The target is a bacteriocin immunity protein from Paenibacillus.

Target sequence: MENNELIAKLKSVCKELILQLRGNKGENRNALIDRKLISDLHLYIDLYKHSIRDDNMVSKEIVGILLYTCSRFYIQSKYSKNSDDLLKEFDRLNGKLLGIFVLKDM

Starting nanobody, numbered sequentially along the chain: EVQLVESGGGLVQPGGSLRLSCAASGFTFSTVAMSWVRQAPGKGLEWVATIYGLSGGTDYVDSVKGRFTISRDNAKKSLYLQMNSLRAEDTAVYYCAKVDWLSPDGGYDYRGQGTLVTVSS

Computed backbone of the complex, before any changes:
């Protein structure tokens, strides 16, 4: 996969997850947990990690959209009945991001 | 420029059906989440339904679940709302909107004139 194509796919998945997690504002509702889209996100993050393994710099836009996506799982867990499922996805994604951007002693 | 043109509204009796259409242009339709929102006389704007671009997943306000179906045709750049079992409280001007992922409140960019649905009991 070309690096530009990978970045475009990663951004697209993040944008849709962000919208899905913000679009559910009803009280006493379960949030949508799109397992395929989350699986694609984790795949694209793994490929991205590999693609930047030798780079000294990262894109602010990529860091920003990944952090925002991760935070949406956590924030939504405070408003949704399926809080535990959202927190599991938050923990998984947060751990992966730490492995990319913050290594050692973690 | 972004254009959204709604059609398909009309007068219908309770229990009846209508199918709304929205023709979209001026943006890449296939990757953008699209919504229907409505405004009843004397009331504020109410979100009705959303369809997502990548997954094709849908979500609805509780009052229309099981009665309304949102769909899209990316080749025709068109958004649809099939409304069944219509009720008087569904009377409103209906707008299609694209959804901006950066907006904190789910930002609905509606620009059309809307299409009036009147359900007369």
């Amino acid at each position: 996969m070309e690096n530009n194509e990978l970045i475009a796919k990663l951004k697209s998945v993040c944008k849709e997850l962000i919208l899905q997690l913000r679009g559910n504002k009803g009280e006493n509702r379960n949030a949508l947990i799109d397992r395929k889209l989350i699986s694609d996100l984790h795949l694209y993050i793994d490929l991205y990690k590999h693609s930047i393994r030798d780079d000294n710099m990262v894109s602010k836009e990529i860091v920003g959209i990944l952090l925002y996506t991760c935070s949406r799982f956590y924030i939504q867990s405070k408003y949704s009945k399926n809080s535990d499922d959202l927190l599991k996805e938050f923990d998984r994604l947060n751990g992966k991001l730490l492995g990319i951007f913050v290594l050692k002693d973690m | 420029e972004v254009q959204l043109v709604e059609s398909g509204g009309g007068l219908v009796q309770p229990g009846g059906s209508l199918r709304l259409s929205c023709a979209a242009s001026g943006f890449t339709f296939s990757t953008v989440a699209m919504s229907w929102v409505r405004q009843a006389p004397g009331k504020g704007l109410e979100w009705v339904a959303t369809i997502y671009g990548l997954s094709g997943g849908t979500d609805y306000v509780d009052s229309v679940k099981g009665r309304f179906t949102i769909s899209r045709d990316n080749a025709k750049k068109s958004l649809y709302l099939q409304m069944n079992s219509l009720r008087a409280e569904d009377t409103a001007v209906y707008y299609c909107a694209k959804v901006d992922w950066l907006s904190p409140d789910g930002g609905y960019d509606y620009r059309g004139q809307g299409t009036l649905v009147t359900v007369s009991s």

All structures and outcomes here are predicted, and none has been measured experimentally.

## Trial 1: G57R

With G57R in the binder's CDR2, predicted affinity rises over the starting design. Gly57 has no steady contact, whereas Arg57 lies against target Leu32 and Asp34 and forms a salt bridge with the aspartate. That charge pairing probably explains the gain, though target Arg29 also loses both its salt bridge to binder Asp59 and its like-charged neighbour, binder Lys65. This variant becomes the template, the best design so far, on which further mutations are made.

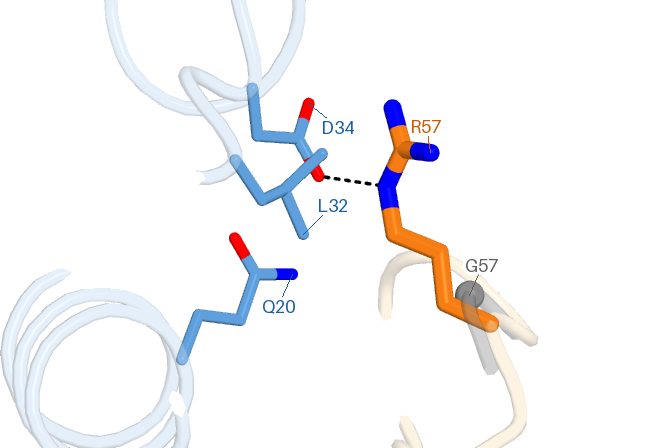
G57R beside target Gln20, Leu32 and Asp34, with the old side chain gray, the new one orange and target residues blue. The close-ups each come from a single predicted structure, whose polar contacts are dashed; some don't hold up in repeat predictions, and the text doesn't count them.

## Trial 2: W101M

Computed binding goes down with W101M in CDR3. Trp101 spreads across target Lys15, Ile18, Leu19, Ile65 and Tyr68 and makes a backbone hydrogen bond to Arg22. Met101 keeps only the Ile18 contact, suggesting that a thin, flexible chain is a poor substitute for the broad indole on this largely hydrophobic patch.

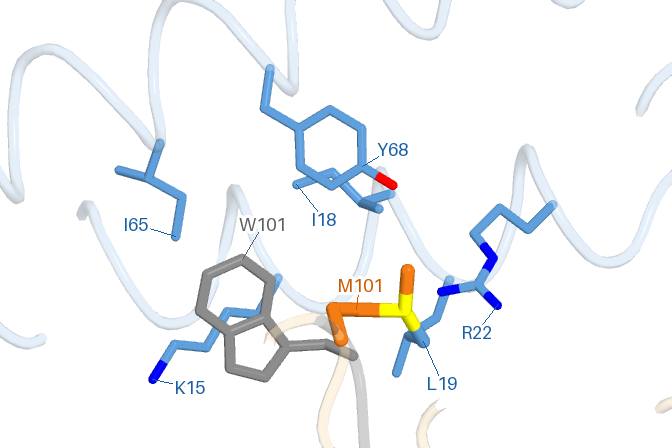
W101M among target Lys15, Ile18, Leu19, Arg22, Ile65 and Tyr68.

## Trial 3: Y52T

The CDR2 mutation Y52T makes predicted affinity fall sharply. Tyr52 rests against Glu16, Leu19 and Gln20 on a target helix. The variant cannot be placed reliably, so its contacts are unknown, but threonine is probably too short to cover that surface.

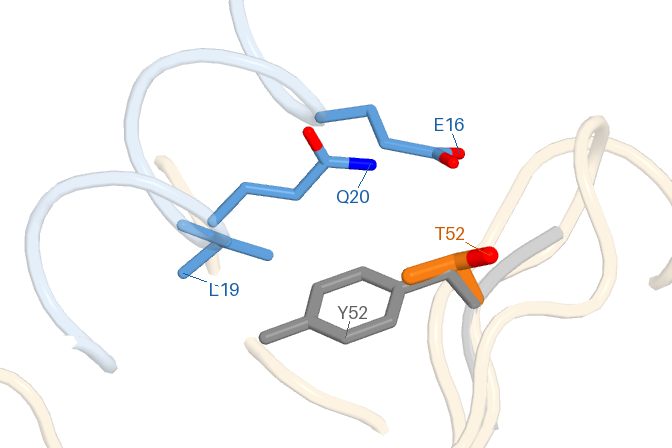
Y52T laid onto the template's pose, near target Glu16, Leu19 and Gln20.

## Trial 4: Y52T and V99L

Pairing Y52T with V99L in CDR3 has a strongly negative predicted effect. In the template, Val99 and Tyr52 both touch target Leu19, while the variant has no dependable binding mode. Y52T alone already causes a large drop, so all this shows about Leu99 is that it does not compensate.

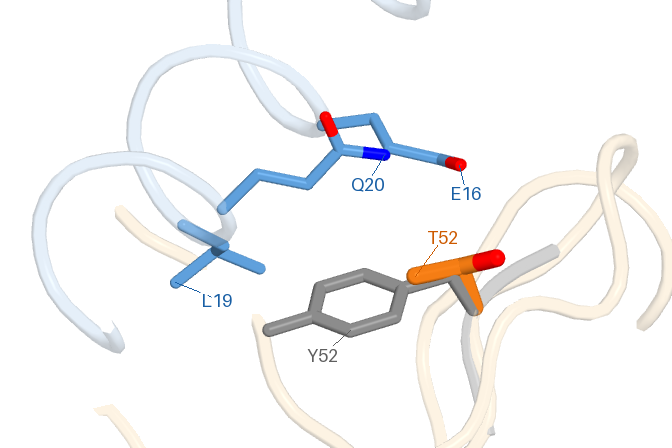
Y52T from the double mutant, overlaid on the template's pose by target Glu16, Leu19 and Gln20.

## Trial 5: T31Q and R57Y

Predicted affinity is lower with T31Q and R57Y. In CDR1, Thr31 grazes target Ser12 and Glu16, and Gln31 makes no lasting contact. Tyr57 still lies against target Leu32 and Asp34 but cannot form the salt bridge, and binder Asp59 and Lys65 regain their interactions with target Arg29. The missing charge at 57 is a plausible cause, although the mutations are not tested separately.

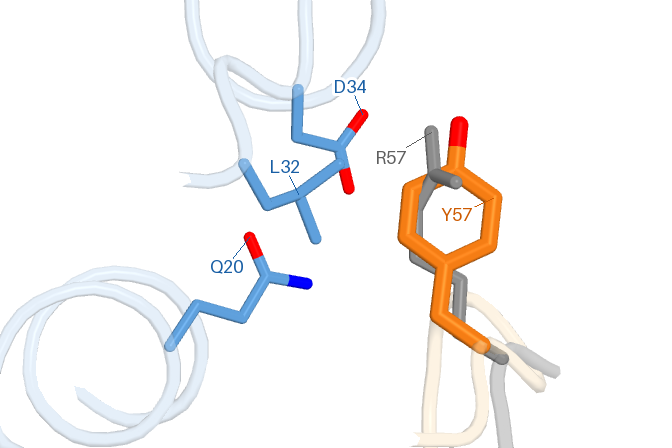
R57Y next to target Gln20, Leu32 and Asp34.

## Trial 6: G56R and W101M

When G56R accompanies W101M, the modelled interface deteriorates. Binder position 56 only brushes target Glu16, as either glycine or arginine. Met101 this time retains the tryptophan's contacts, so the contact pattern does not explain the loss. Both Met101 variants fare worse, which hints that reaching the same residues is different from covering them equally well.

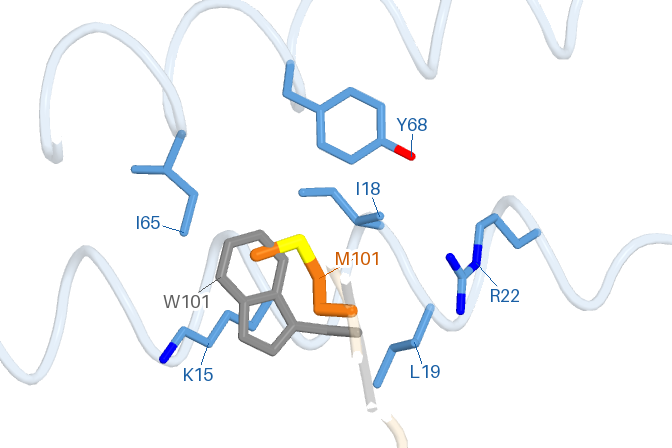
W101M from the double mutant, with target Lys15, Ile18, Leu19, Arg22, Ile65 and Tyr68.

## Trial 7: L54W and L102I

Together, L54W and L102I send computed binding down steeply. Leu54 in CDR2 nestles against target Ser12, Val13, Glu16 and Leu37, with a backbone hydrogen bond to Glu16. Leu102 in CDR3 only skims target Arg22 and Tyr68. No reliable pose emerges for the variant. Crowding by the larger tryptophan seems likely, but Ile102 may contribute.

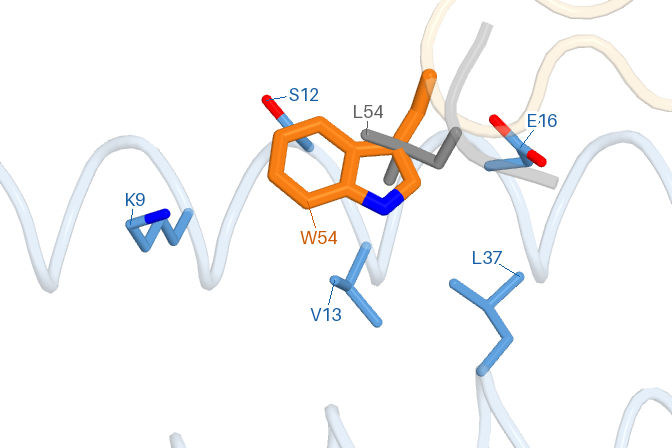
L54W with target Lys9, Ser12, Val13, Glu16 and Leu37.

## Trial 8: Y52V and W101D

For Y52V with W101D, predicted affinity is far lower. The aromatic rings that meet target Leu19 and its neighbours are gone, and the binder's position becomes uncertain. Valine offers less surface than tyrosine, and aspartate would bring a charge to the patch around target Ile18 and Ile65. Either could be costly.

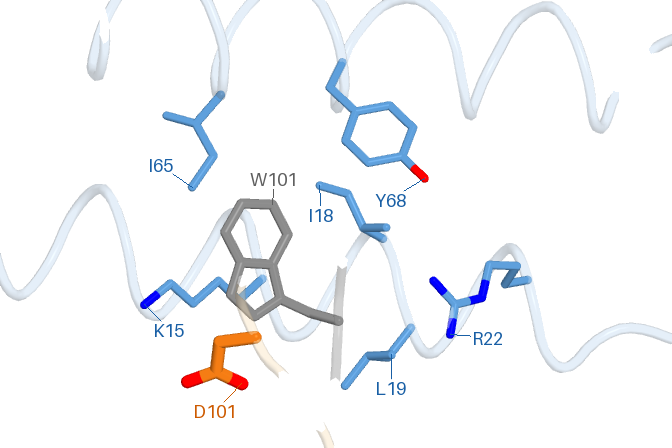
W101D laid onto the template's pose, among target Lys15, Ile18, Leu19, Arg22, Ile65 and Tyr68.

## Trial 9: D59Y

The predicted effect of D59Y in CDR2 is negative. Asp59 hardly reaches target Gly23, whereas Tyr59 leans on target Lys25, so an added contact need not help. An acid may simply suit the surroundings of this lysine better than a neutral ring does.

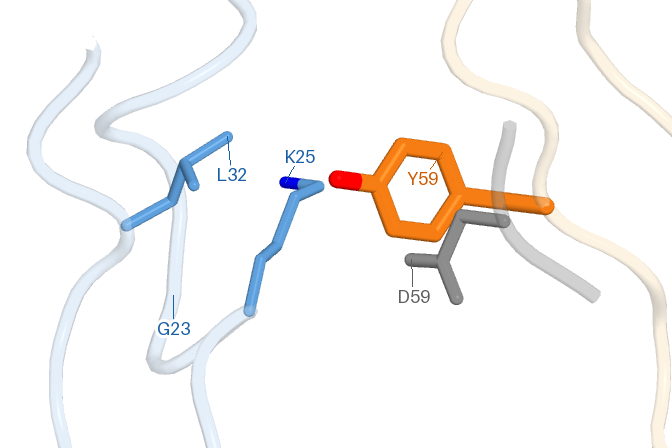
D59Y near target Gly23, Lys25 and Leu32.

## Trial 10: D59E and D100S

Computed binding goes up with D59E and D100S, and both join the template. Glu59 gives up the faint contact with target Gly23 without finding a steady partner. In CDR3, Ser100 keeps the backbone hydrogen bond that Asp100 makes to target Arg22, a bond that needs no acidic side chain. These contacts do not account for the gain, and neither mutation can be credited alone.

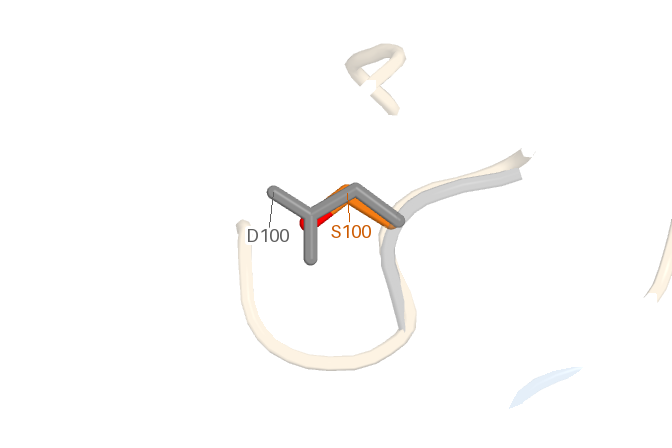
D100S, with no target residue close enough to be drawn.

## Trial 11: V32S and G56Y

With V32S in CDR1 and G56Y in CDR2, the modelled interface improves, so both are carried forward. Binder position 32 has no steady contact before or after, and Tyr56, like the glycine, only grazes target Glu16. The visible change is at binder Glu59, which now lies against target Lys25 and forms a salt bridge with it. The benefit may therefore be indirect, perhaps through a shift in loop shape.

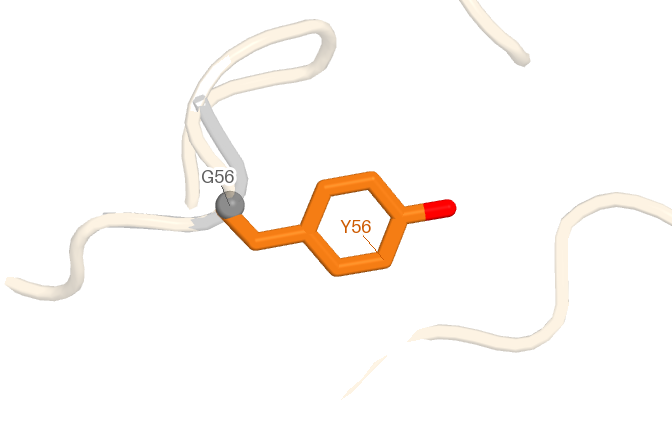
G56Y, with no target residue near enough to appear.

## Trial 12: R57G and E59D

Restoring two starting residues through R57G and E59D makes predicted affinity fall a long way. In the template, Arg57 touches target Leu32 and pairs with Asp34, while Glu59 pairs with target Lys25. The variant has no trustworthy pose. Glycine cannot make the first salt bridge, and the shorter aspartate may struggle to make the second.

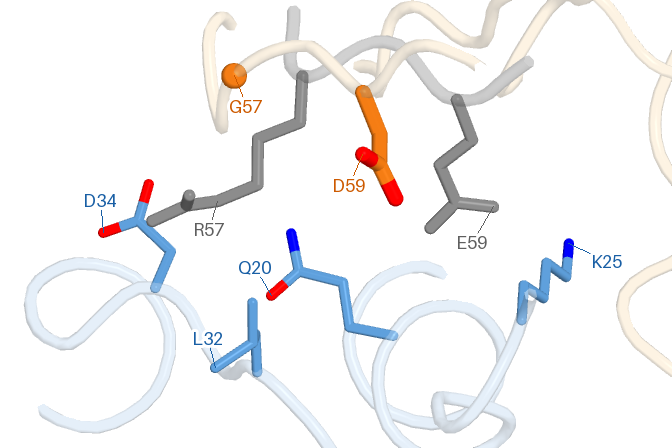
R57G and E59D with target Gln20, Lys25, Leu32 and Asp34.

## Trial 13: R57I

On its own, R57I leaves predicted affinity much lower. Isoleucine might seem a reasonable partner for target Leu32, but it lacks the reach and charge that arginine offers Asp34, and the complex is no longer modelled with confidence. This mutation isolates position 57 and suggests that hydrophobic contact is not enough there.

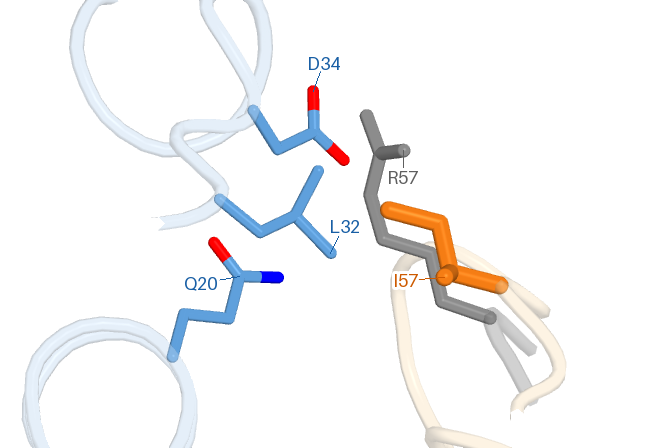
R57I beside target Gln20, Leu32 and Asp34.

## Trial 14: E59W and W101Q

The modelled interface deteriorates badly with E59W and W101Q. Trp59 stays against target Lys25, but the salt bridge is gone. Gln101 keeps target Lys15 and Leu19 while losing Ile18, Ile65, Tyr68 and the backbone hydrogen bond to Arg22. Both the lost charge pair and the reduced hydrophobic coverage could contribute.

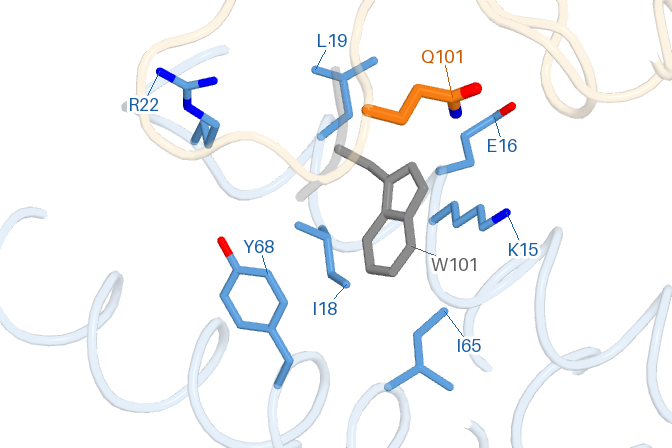
W101Q among target Lys15, Glu16, Ile18, Leu19, Arg22, Ile65 and Tyr68.

## Trial 15: Y52N and S55T

Y52N plus S55T has a large negative predicted effect. In the template, Ser55 hydrogen bonds to target Glu16 and Gln20, which Tyr52 also touches. The variant's placement is too uncertain to read contacts from. Threonine keeps a hydroxyl, though its extra methyl might disturb those bonds, and losing the ring fits the steep drop in every variant that lacks Tyr52.

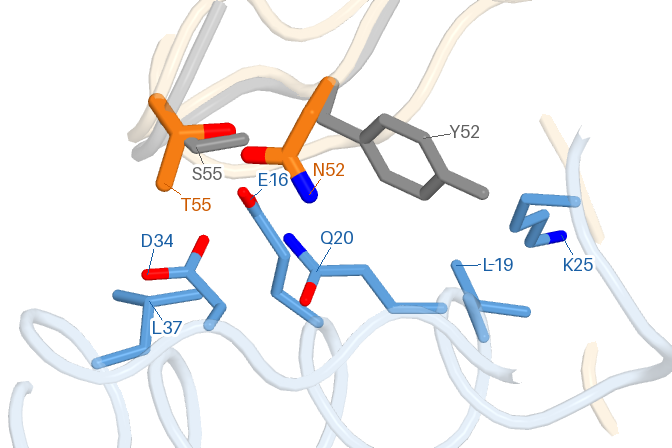
Y52N and S55T laid onto the template's pose, with target Glu16, Leu19, Gln20, Lys25, Asp34 and Leu37.

## Trial 16: A33N and R57Y

Computed binding goes far down with A33N and R57Y. Ala33 in CDR1 lightly touches target Leu19, Arg57 pairs with target Asp34, and the variant yields no convincing pose. Tyrosine again removes the positive charge. The loss is larger than in trial 5, which could reflect the bulkier, polar Asn33 or the changed template.

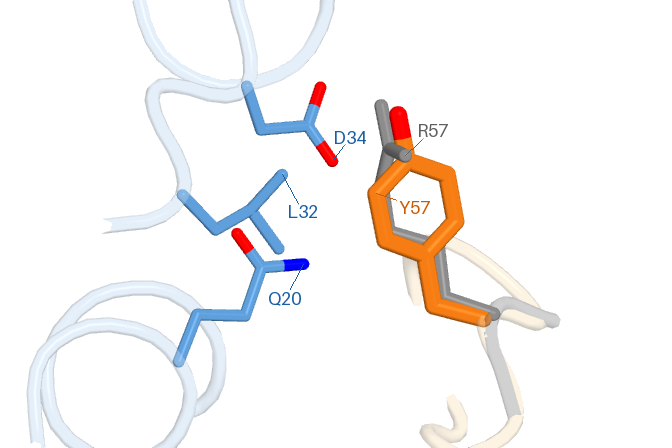
R57Y overlaid on the template's pose, near target Gln20, Leu32 and Asp34.

## Trial 17: W101Q

Predicted affinity falls heavily with W101Q alone. Gln101 keeps target Lys15, Leu19 and the backbone hydrogen bond to Arg22, but loses Ile18, Ile65 and Tyr68. Elsewhere, binder Leu102 gains contact with target Lys15, and binder Glu59 loses its packing against target Lys25. Since the backbone bond survives, the likeliest cause is the missing hydrophobic surface of the indole.

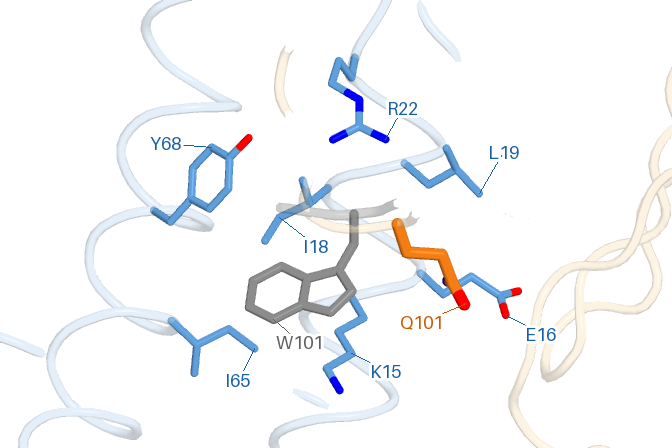
W101Q alone, with target Lys15, Glu16, Ile18, Leu19, Arg22, Ile65 and Tyr68.

## The final design and what the predictions favor

The best design is the template from trial 11, carrying V32S, G56Y, G57R, D59E and D100S. Its interface is modelled with confidence, and its predicted affinity is far higher than that of the starting design.

Final sequence: EVQLVESGGGLVQPGGSLRLSCAASGFTFSTSAMSWVRQAPGKGLEWVATIYGLSYRTEYVDSVKGRFTISRDNAKKSLYLQMNSLRAEDTAVYYCAKVSWLSPDGGYDYRGQGTLVTVSS

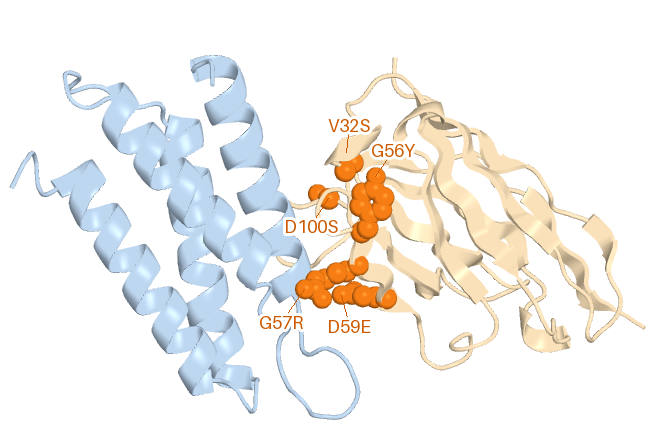
The final complex, with the target pale blue, the binder pale orange and side chains that differ from the start as orange spheres.

Against the target's helices, the predictions favor large aromatics at two binder positions: Trp101 over target Lys15, Ile18, Leu19, Ile65 and Tyr68, and Tyr52 over target Glu16, Leu19 and Gln20. Around them, the best design keeps medium-sized aliphatic side chains at Leu54 and Val99 and a small hydroxyl at Ser55, though these are only varied alongside other mutations. Backbone hydrogen bonds tie binder residues 53 to 55 to target Glu16, and binder residues 100, 101 and 103 to target Arg22.

Against the target's loops, the predictions favor long side chains of complementary charge: Arg57 for target Asp34 and, on less direct evidence, Glu59 for target Lys25. They argue against smaller or non-aromatic residues at 52 and 101, uncharged residues at 57, aromatics at 59 and, more tentatively, extra bulk at 54.